Student: The surface this binder covers is a helical patch on a YlbF family regulator from Staphylococcus, with charged, polar and hydrophobic side chains. The binder is a nanobody, and numbering is sequential along each chain.

Target: MTSKEDVLQKARELQQAIQDLETVRYYQQVEQQIHENEQIAQHMNTLKQQQKQSVNLQNYHKPVAYQRSESTIQAIQSEIDDIPIVSEFRQAQREANDTIQFIIETLADGIDVAQVGTLDDRKEDDNEQ

Starting nanobody: DVQLVESGGGLVQAGGSLRLSCAASGFTFSATVMYWGRQAPGKGREWVSDINRNGDRTYYASSVKGRFTISRDNAKNTLYLQMNNLKPEDTALYYCVKQVDFMDPASDVWGQGTQVTVSS

Modelled complex:
């Protein structure tokens, strides 16, 4: 007879195996490079300051200044998106999420309990595709 | 204010082709990373392909690489997905998606989707 603790131990072993997958490890490496990149850090800091200013301009009903601030935000975002490691991050994130989603779906398909779509439904806002 | 309107879906036999379009408004399309996502019945959302702001870098999920081509026309604020050699497993609701924060996919804006159904 299998206890709940035995099942939970198998889940922890699966979690570790997922962490060791090449696609997941590559995502983690690229994510680390993102966090260590000074150019990205500078752009992200500037973006945060401009977003704060944009909120203030909207709150104080300054529509022309608000539109200009939103245009500056988009320019900063596009500069970030042009950095090659950012493109690699998006690709790595998508591949890792697809792998994890496939594993979750495989587990759900193999469990013979009268429930449908519960694992998929909880990911409505999640871009793990 | 952001609007993404997909079109071009339909019923097609396996091996066939479809071209999806997405009319975008309410933001500066030419400065924005765009992508296609899809959701098959009873499945989670799946990333399909993305394209950088000027169209010179494209990326594809392994399941569609070589069969699908993403493109954009910044003068018309339109995103495209050319789908060739369609398979029954490509059956899904296809969404045009605007990237907002590259670190936070939950911030992305999704359209209403266009249905693609591939019969065997």
């Amino acid at each position: 007879m299998t206890s709940k603790e035995d099942v939970l131990q198998k889940a922890r072993e699966l979690q570790q195996a997922i962490q060791d997958l090449e696609t997941v490890r590559y995502y983690q490496q690229v994510e680390q490079q993102i966090h260590e990149n000074e150019q990205i850090a500078q752009h992200m800091n500037t973006l945060k300051q401009q977003q704060k200013q944009s909120v203030n301009l909207q709150n104080y009903h300054k529509p022309v200044a608000y539109q200009r601030s939103e245009s500056t935000i988009q320019a900063i975002q596009s500069e970030i998106d042009d950095i090659p490691i950012v493109s690699e991050f998006r690709q790595a994130q998508r591949e890792a999420n697809d792998t994890i989603q496939f594993i979750i779906e495989t587990l759900a398909d193999g469990i013979d309990v009268a429930q449908v779509g519960t694992l998929d439904d909880r990911k409505e806002d999640d871009n793990e595709q | 204010d952001v609007q993404l309107v997909e079109s071009g879906g339909g019923l097609v036999q396996a091996g066939g082709s479809l071209r999806l379009s997405c009319a975008a408004s309410g933001f500066t399309f030419s400065a924005t990373v765009m992508y296609w996502g899809r959701q098959a019945p009873g499945k989670g959302r799946e990333w399909v392909s993305d394209i950088n702001r000027n169209g010179d870098r494209t990326y594809y999920a392994s399941s569609v690489k070589g069969r699908f081509t993403i493109s954009r026309d910044n003068a018309k604020n339109t995103l495209y997905l050319q789908m060739n050699n369609l398979k029954p497993e490509d059956t899904a609701l296809y969404y045009c998606v605007k990237q907002v924060d590259f670190m936070d996919p939950a911030s992305d804006v999704w359209g209403q989707g266009t249905q693609v159904t591939v019969s065997s």

Tutor: Everything said here about structures and binding comes from computed predictions, not measurements. Each mutant carries swaps in the nanobody and is compared with the parent sequence, the best design so far.

Student: Take Gln99 to Phe with Met103 to Val, in CDR3. Gln99 hydrogen-bonds to target Asp81 and Arg90, and Met103 rests on target Phe89. Is this mutant predicted to be at least as good as the parent sequence?

Tutor: No, it falls far short, with no reliable bound position in the prediction. Phenylalanine cannot make glutamine's hydrogen bonds, a plausible cause, though the two swaps are not separated here.

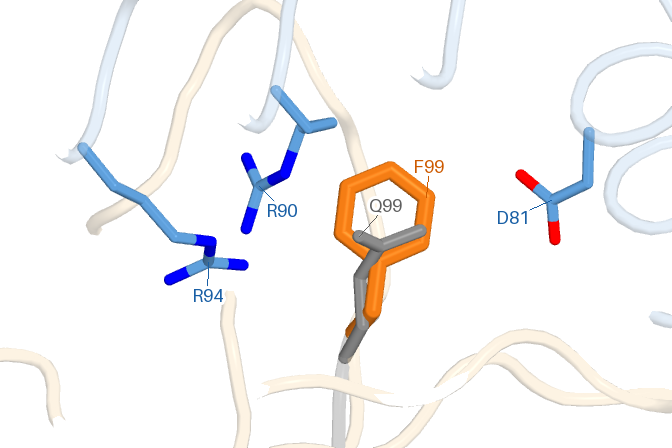
Gln99 to Phe beside target Asp81, Arg90 and Arg94, with the old side chain gray, the new one orange and target residues blue. Throughout, dashed lines are the polar contacts of just the one model drawn; the text counts only contacts that most of the models share.

Student: Met103 to Ile alone changes the side chain against target Phe89. Better binder, worse or equivalent?

Tutor: Equivalent, as modelled. Isoleucine also lies against that ring, so one hydrophobic side chain seems to stand in for another. The parent sequence stays.

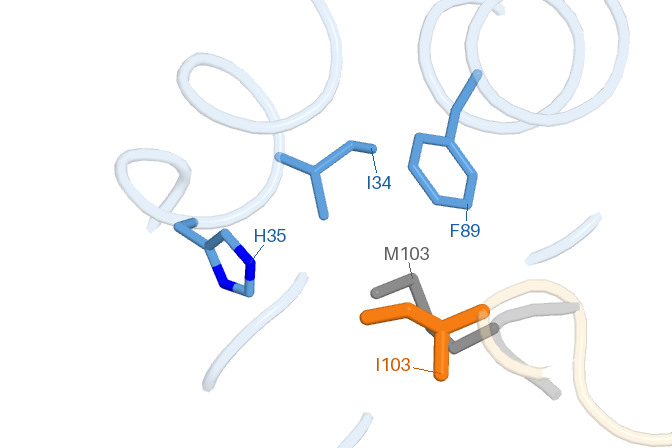
Met103 to Ile, with target Ile34, His35 and Phe89.

Student: Thr28 in CDR1 hydrogen-bonds to target Gln74. How does Thr28 to Asp, combined with Met103 to Val, rank?

Tutor: Level with the parent sequence in predicted binding, and neither swap is kept. Asp28 only grazes target Gln74, while Val103 still meets target Phe89. Since valine is tolerated here, Phe99 is the likelier cause of the earlier loss.

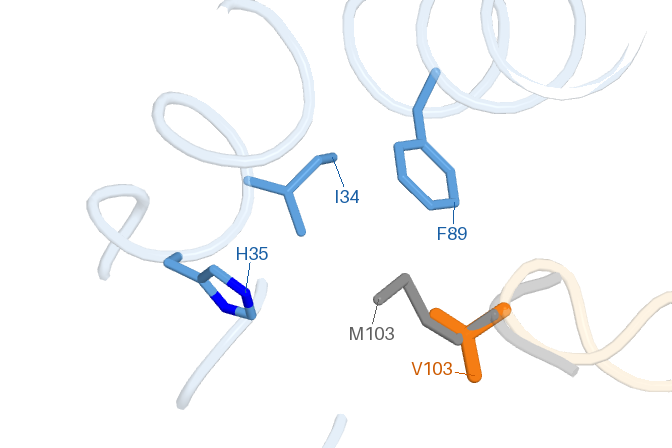
Met103 to Val, with target Ile34, His35 and Phe89.

Student: Ala106 in CDR3 has no lasting contact with the target. What does Ala106 to Tyr do to affinity?

Tutor: Nothing discernible is predicted, so alanine stays. The nanobody shifts and its Tyr59 leaves target Ser87, but the new ring finds no steady partner.

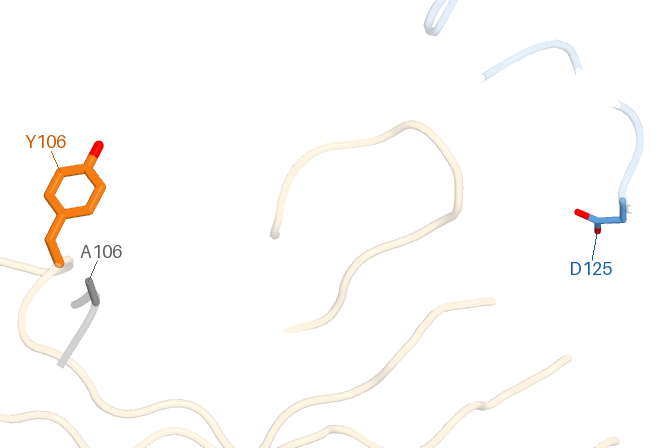
Ala106 to Tyr, with target Asp125.

Student: Val33 in CDR1 sits against target Asp81, and Tyr59 in CDR2 against target Ser87 and Gln91. Is Val33 to Arg with Tyr59 to Asn tighter or looser?

Tutor: Looser, by prediction, and no dependable pose emerges. Arginine may be too bulky for valine's space despite the nearby acid, or asparagine too short to replace the ring.

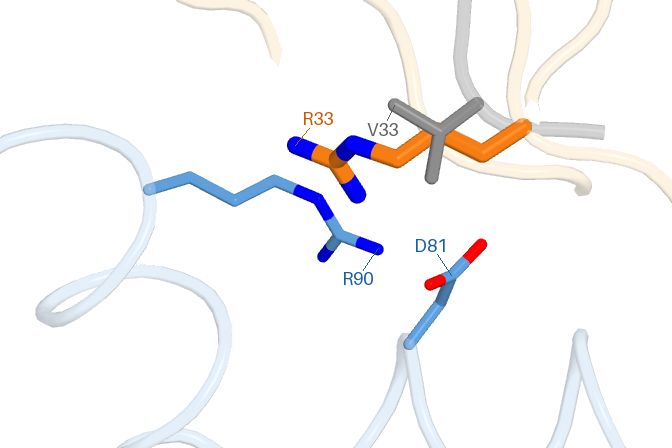
Val33 to Arg, with target Asp81 and Arg90.

Student: Tyr59 to Arg replaces that same ring on target Ser87 and Gln91. Does it at least match the parent sequence?

Tutor: Yes, it is predicted to surpass it, and Arg59 is carried forward. It hydrogen-bonds to the backbone of target Ser87, which may outweigh sitting near the like charge of target Arg94. Elsewhere, binder Arg53 gains a hydrogen bond to target Ser78, and binder Asp101 a backbone hydrogen bond to target Arg90, though Tyr35 and Phe102 of the binder lose some packing.

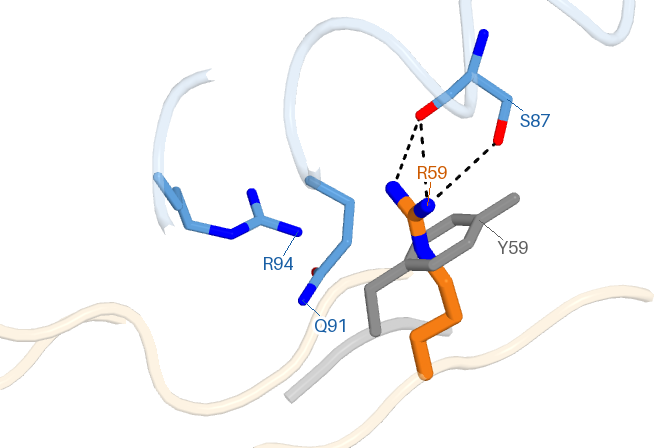
Tyr59 to Arg, with target Ser87, Gln91 and Arg94.

Student: Asp104 in CDR3 just brushes target Arg90. Is Asp104 to Asn better, worse or equivalent?

Tutor: Equivalent in the prediction, and not adopted. Asparagine makes the same glancing contact, suggesting that the negative charge contributes little here.

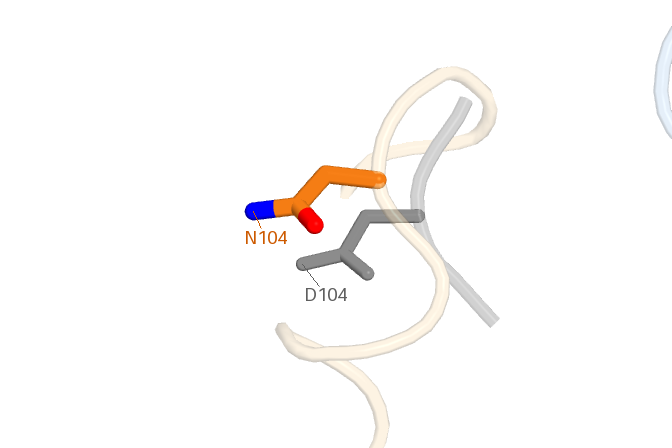
Asp104 to Asn, with no target residue close enough to draw.

Student: Arg53 in CDR2 leans on and hydrogen-bonds to target Ser78, and forms a salt bridge with target Asp82. Met103 touches target Phe89. Where does Arg53 to Lys with Met103 to Arg rank?

Tutor: Above the parent sequence in computed binding, so both swaps are kept. Lys53 preserves the hydrogen bond and salt bridge, Arg103 lies against target Phe89, and binder Ala31 gains a backbone hydrogen bond to target Ser78. Arginine offers an aromatic ring both a long stem and a positive charge, which may help, but this pair cannot apportion the credit.

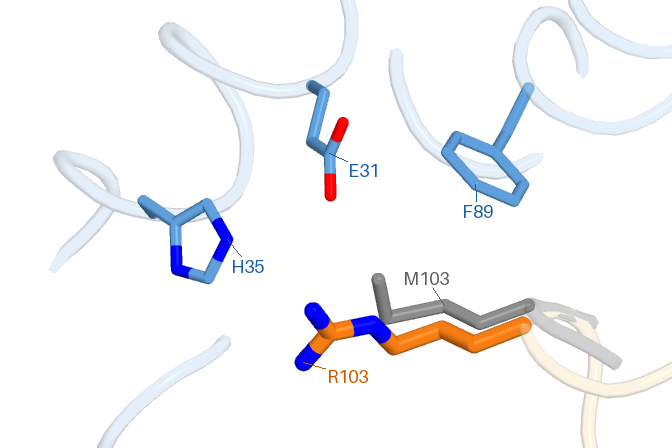
Met103 to Arg, with target Glu31, His35 and Phe89.

Student: In CDR3, Pro105 presses on target Arg90 and Gln93, beside the lightly engaged Asp104. How does Asp104 to Gln with Pro105 to Tyr affect affinity?

Tutor: Predicted affinity drops sharply, and the nanobody cannot be placed with confidence. Proline restricts the backbone and may hold this loop in shape, while tyrosine may crowd the site. Gln104 could also contribute.

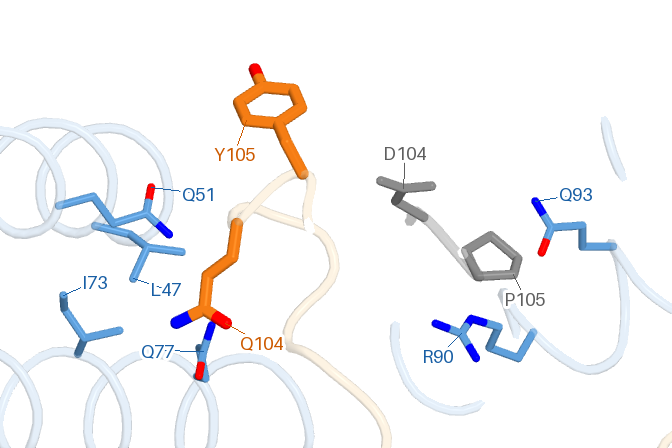
Pro105 to Tyr and Asp104 to Gln laid onto the parent's pose, with target residues including Gln77, Arg90 and Gln93.

Student: Ala31 in CDR1 has its backbone hydrogen bond to target Ser78, and Thr58 in CDR2 has no steady contact. Is Ala31 to Leu with Thr58 to Ile tighter or looser?

Tutor: Tighter, as modelled, and both join the parent sequence. Leu31 keeps the bond and adds side-chain packing on that serine. Ile58 has no steady contact either, but its neighbour Arg57 now meets target Ser87, while binder Gln99 loses its hydrogen bond to target Arg90. The added packing may explain the gain, through either swap.

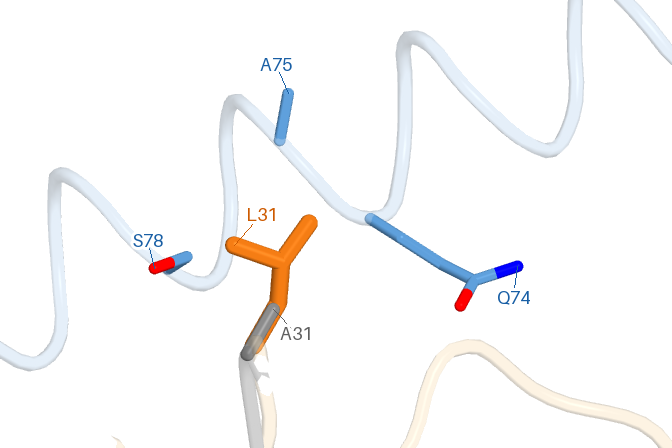
Ala31 to Leu, with target Gln74, Ala75 and Ser78.

Student: Lys53 engages target Ser78 and Asp82, and Arg103 target Phe89. Does Lys53 to Arg with Arg103 to Val clear the bar set by the parent sequence?

Tutor: No, it is predicted to fall far short. The pose shifts, and Arg53 keeps the salt bridge but touches target Ser78 without a hydrogen bond. Val103 still meets target Phe89 and adds a backbone hydrogen bond to target Gln93. Other bonds appear too, so the contacts do not explain so large a loss.

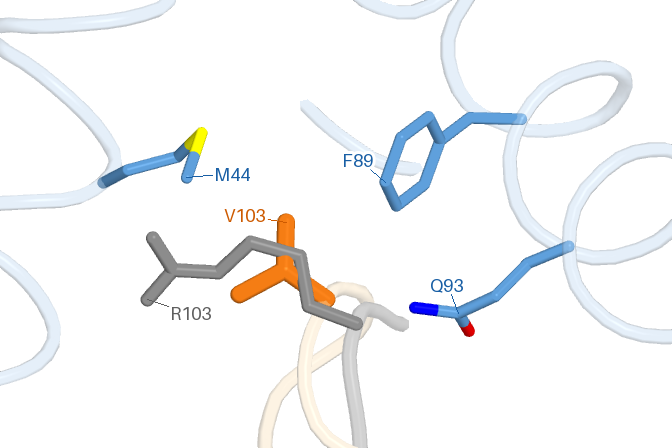
Arg103 to Val, with target Met44, Phe89 and Gln93.

Student: Phe27 in CDR1 skims target Gln74. Phe102 in CDR3 nestles among target Ile34, Ile80, Val86 and Phe89, with a backbone hydrogen bond to target Arg90. Is Phe27 to Gln with Phe102 to Met better, worse or equivalent?

Tutor: Worse, by prediction. Gln27 has no stable contact, and Met102 reaches target Met44 and Arg90 but loses target Ile80, its backbone bond moving to target Gln93. The nanobody shifts, and its Thr28 loses its hydrogen bonds to target Gln74. A rigid ring may fill this hydrophobic pocket better, or Phe27 may support CDR1.

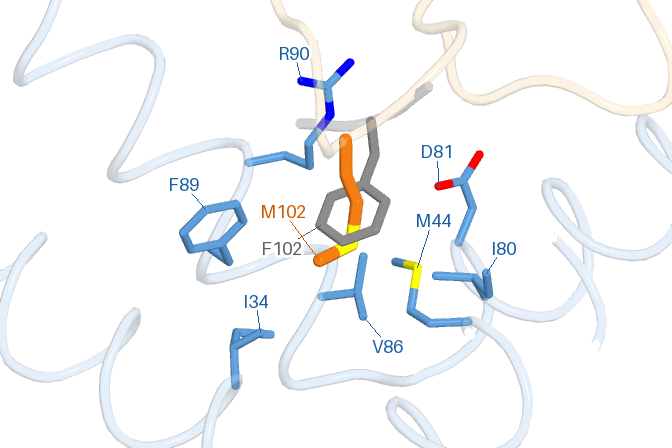
Phe102 to Met, with target residues including Ile34, Met44, Ile80, Val86 and Phe89.

Student: Leu31 rests on target Ser78. Arg59 now has a salt bridge to target Glu88 and touches target Gln91, besides bonding to target Ser87. How does Leu31 to Ser with Arg59 to Tyr rank?

Tutor: Below the parent sequence in predicted binding. In a shifted pose, Ser31 keeps only the backbone bond, and Tyr59 only the contact with target Gln91. Losing leucine's packing, arginine's polar bonds or both probably accounts for it.

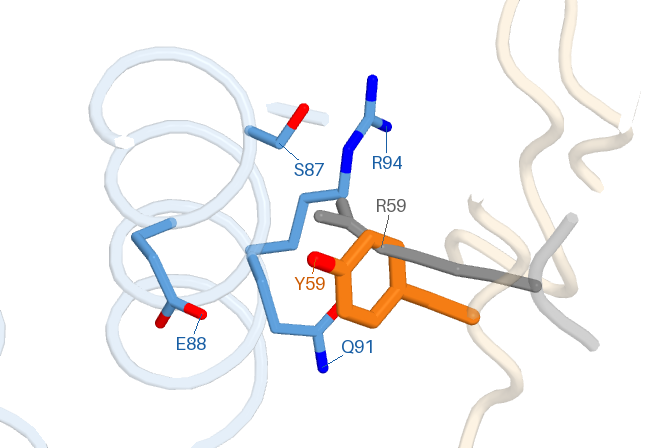
Arg59 to Tyr, with target Ser87, Glu88, Gln91 and Arg94.

Student: What does Arg103 to Gly, at the contact with target Phe89, do to affinity?

Tutor: Computed affinity decreases greatly, with no trustworthy pose. Glycine offers the ring no side chain and may also make CDR3 too flexible.

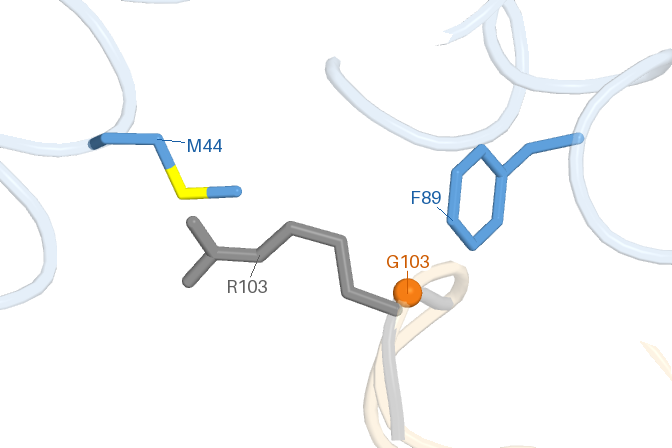
Arg103 to Gly laid onto the parent's pose, with target Met44 and Phe89.

Student: And Arg103 to Leu, against the same ring: tighter or looser?

Tutor: Looser, as predicted. Leucine still touches target Phe89, and binder Gln99 regains its hydrogen bond to target Arg90. Hydrophobic contact alone therefore seems not to match arginine, whose charge or reach may matter. That fits methionine, isoleucine and valine behaving alike earlier.

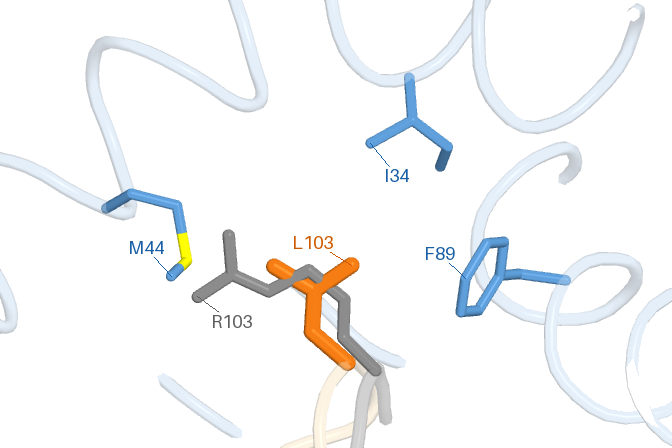
Arg103 to Leu, with target Ile34, Met44 and Phe89.

Student: Which design is best overall?

Tutor: The one carrying Ala31 to Leu, Arg53 to Lys, Thr58 to Ile, Tyr59 to Arg and Met103 to Arg. It is predicted to bind far better than the start, with a confidently modelled interface.

Final nanobody: DVQLVESGGGLVQAGGSLRLSCAASGFTFSLTVMYWGRQAPGKGREWVSDINKNGDRIRYASSVKGRFTISRDNAKNTLYLQMNNLKPEDTALYYCVKQVDFRDPASDVWGQGTQVTVSS

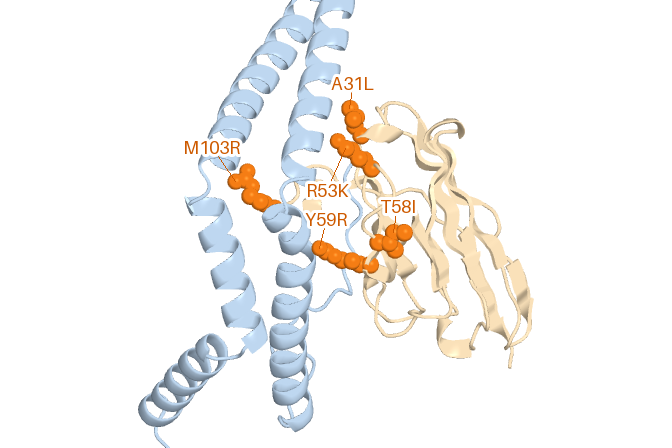
The final complex, with the target pale blue, the binder pale orange and side chains that differ from the start as orange spheres.

Student: So what does this target want from a binder?

Tutor: The predictions favor a hydrophobic anchor surrounded by polar contacts. In CDR3, Phe102 fills the pocket of target Ile34, Ile80, Val86 and Phe89, with Arg103 against that last ring. Binder Gln99, Pro105 and Asp108 gather around target Arg90, and Gln99 also bonds to target Asp81.

Around this core, they favor leucine at 31 against target Ser78, lysine at 53 for target Ser78 and Asp82, and arginine at 59 for target Ser87 and Glu88. Single swaps support the arginines at 59 and 103, while the other preferences rest on paired swaps or contacts alone.

They disfavor leucine and especially glycine in place of Arg103. Less certainly, they argue against bulky replacements at binder positions 33, 99 and 105, and against giving up the ring at 102.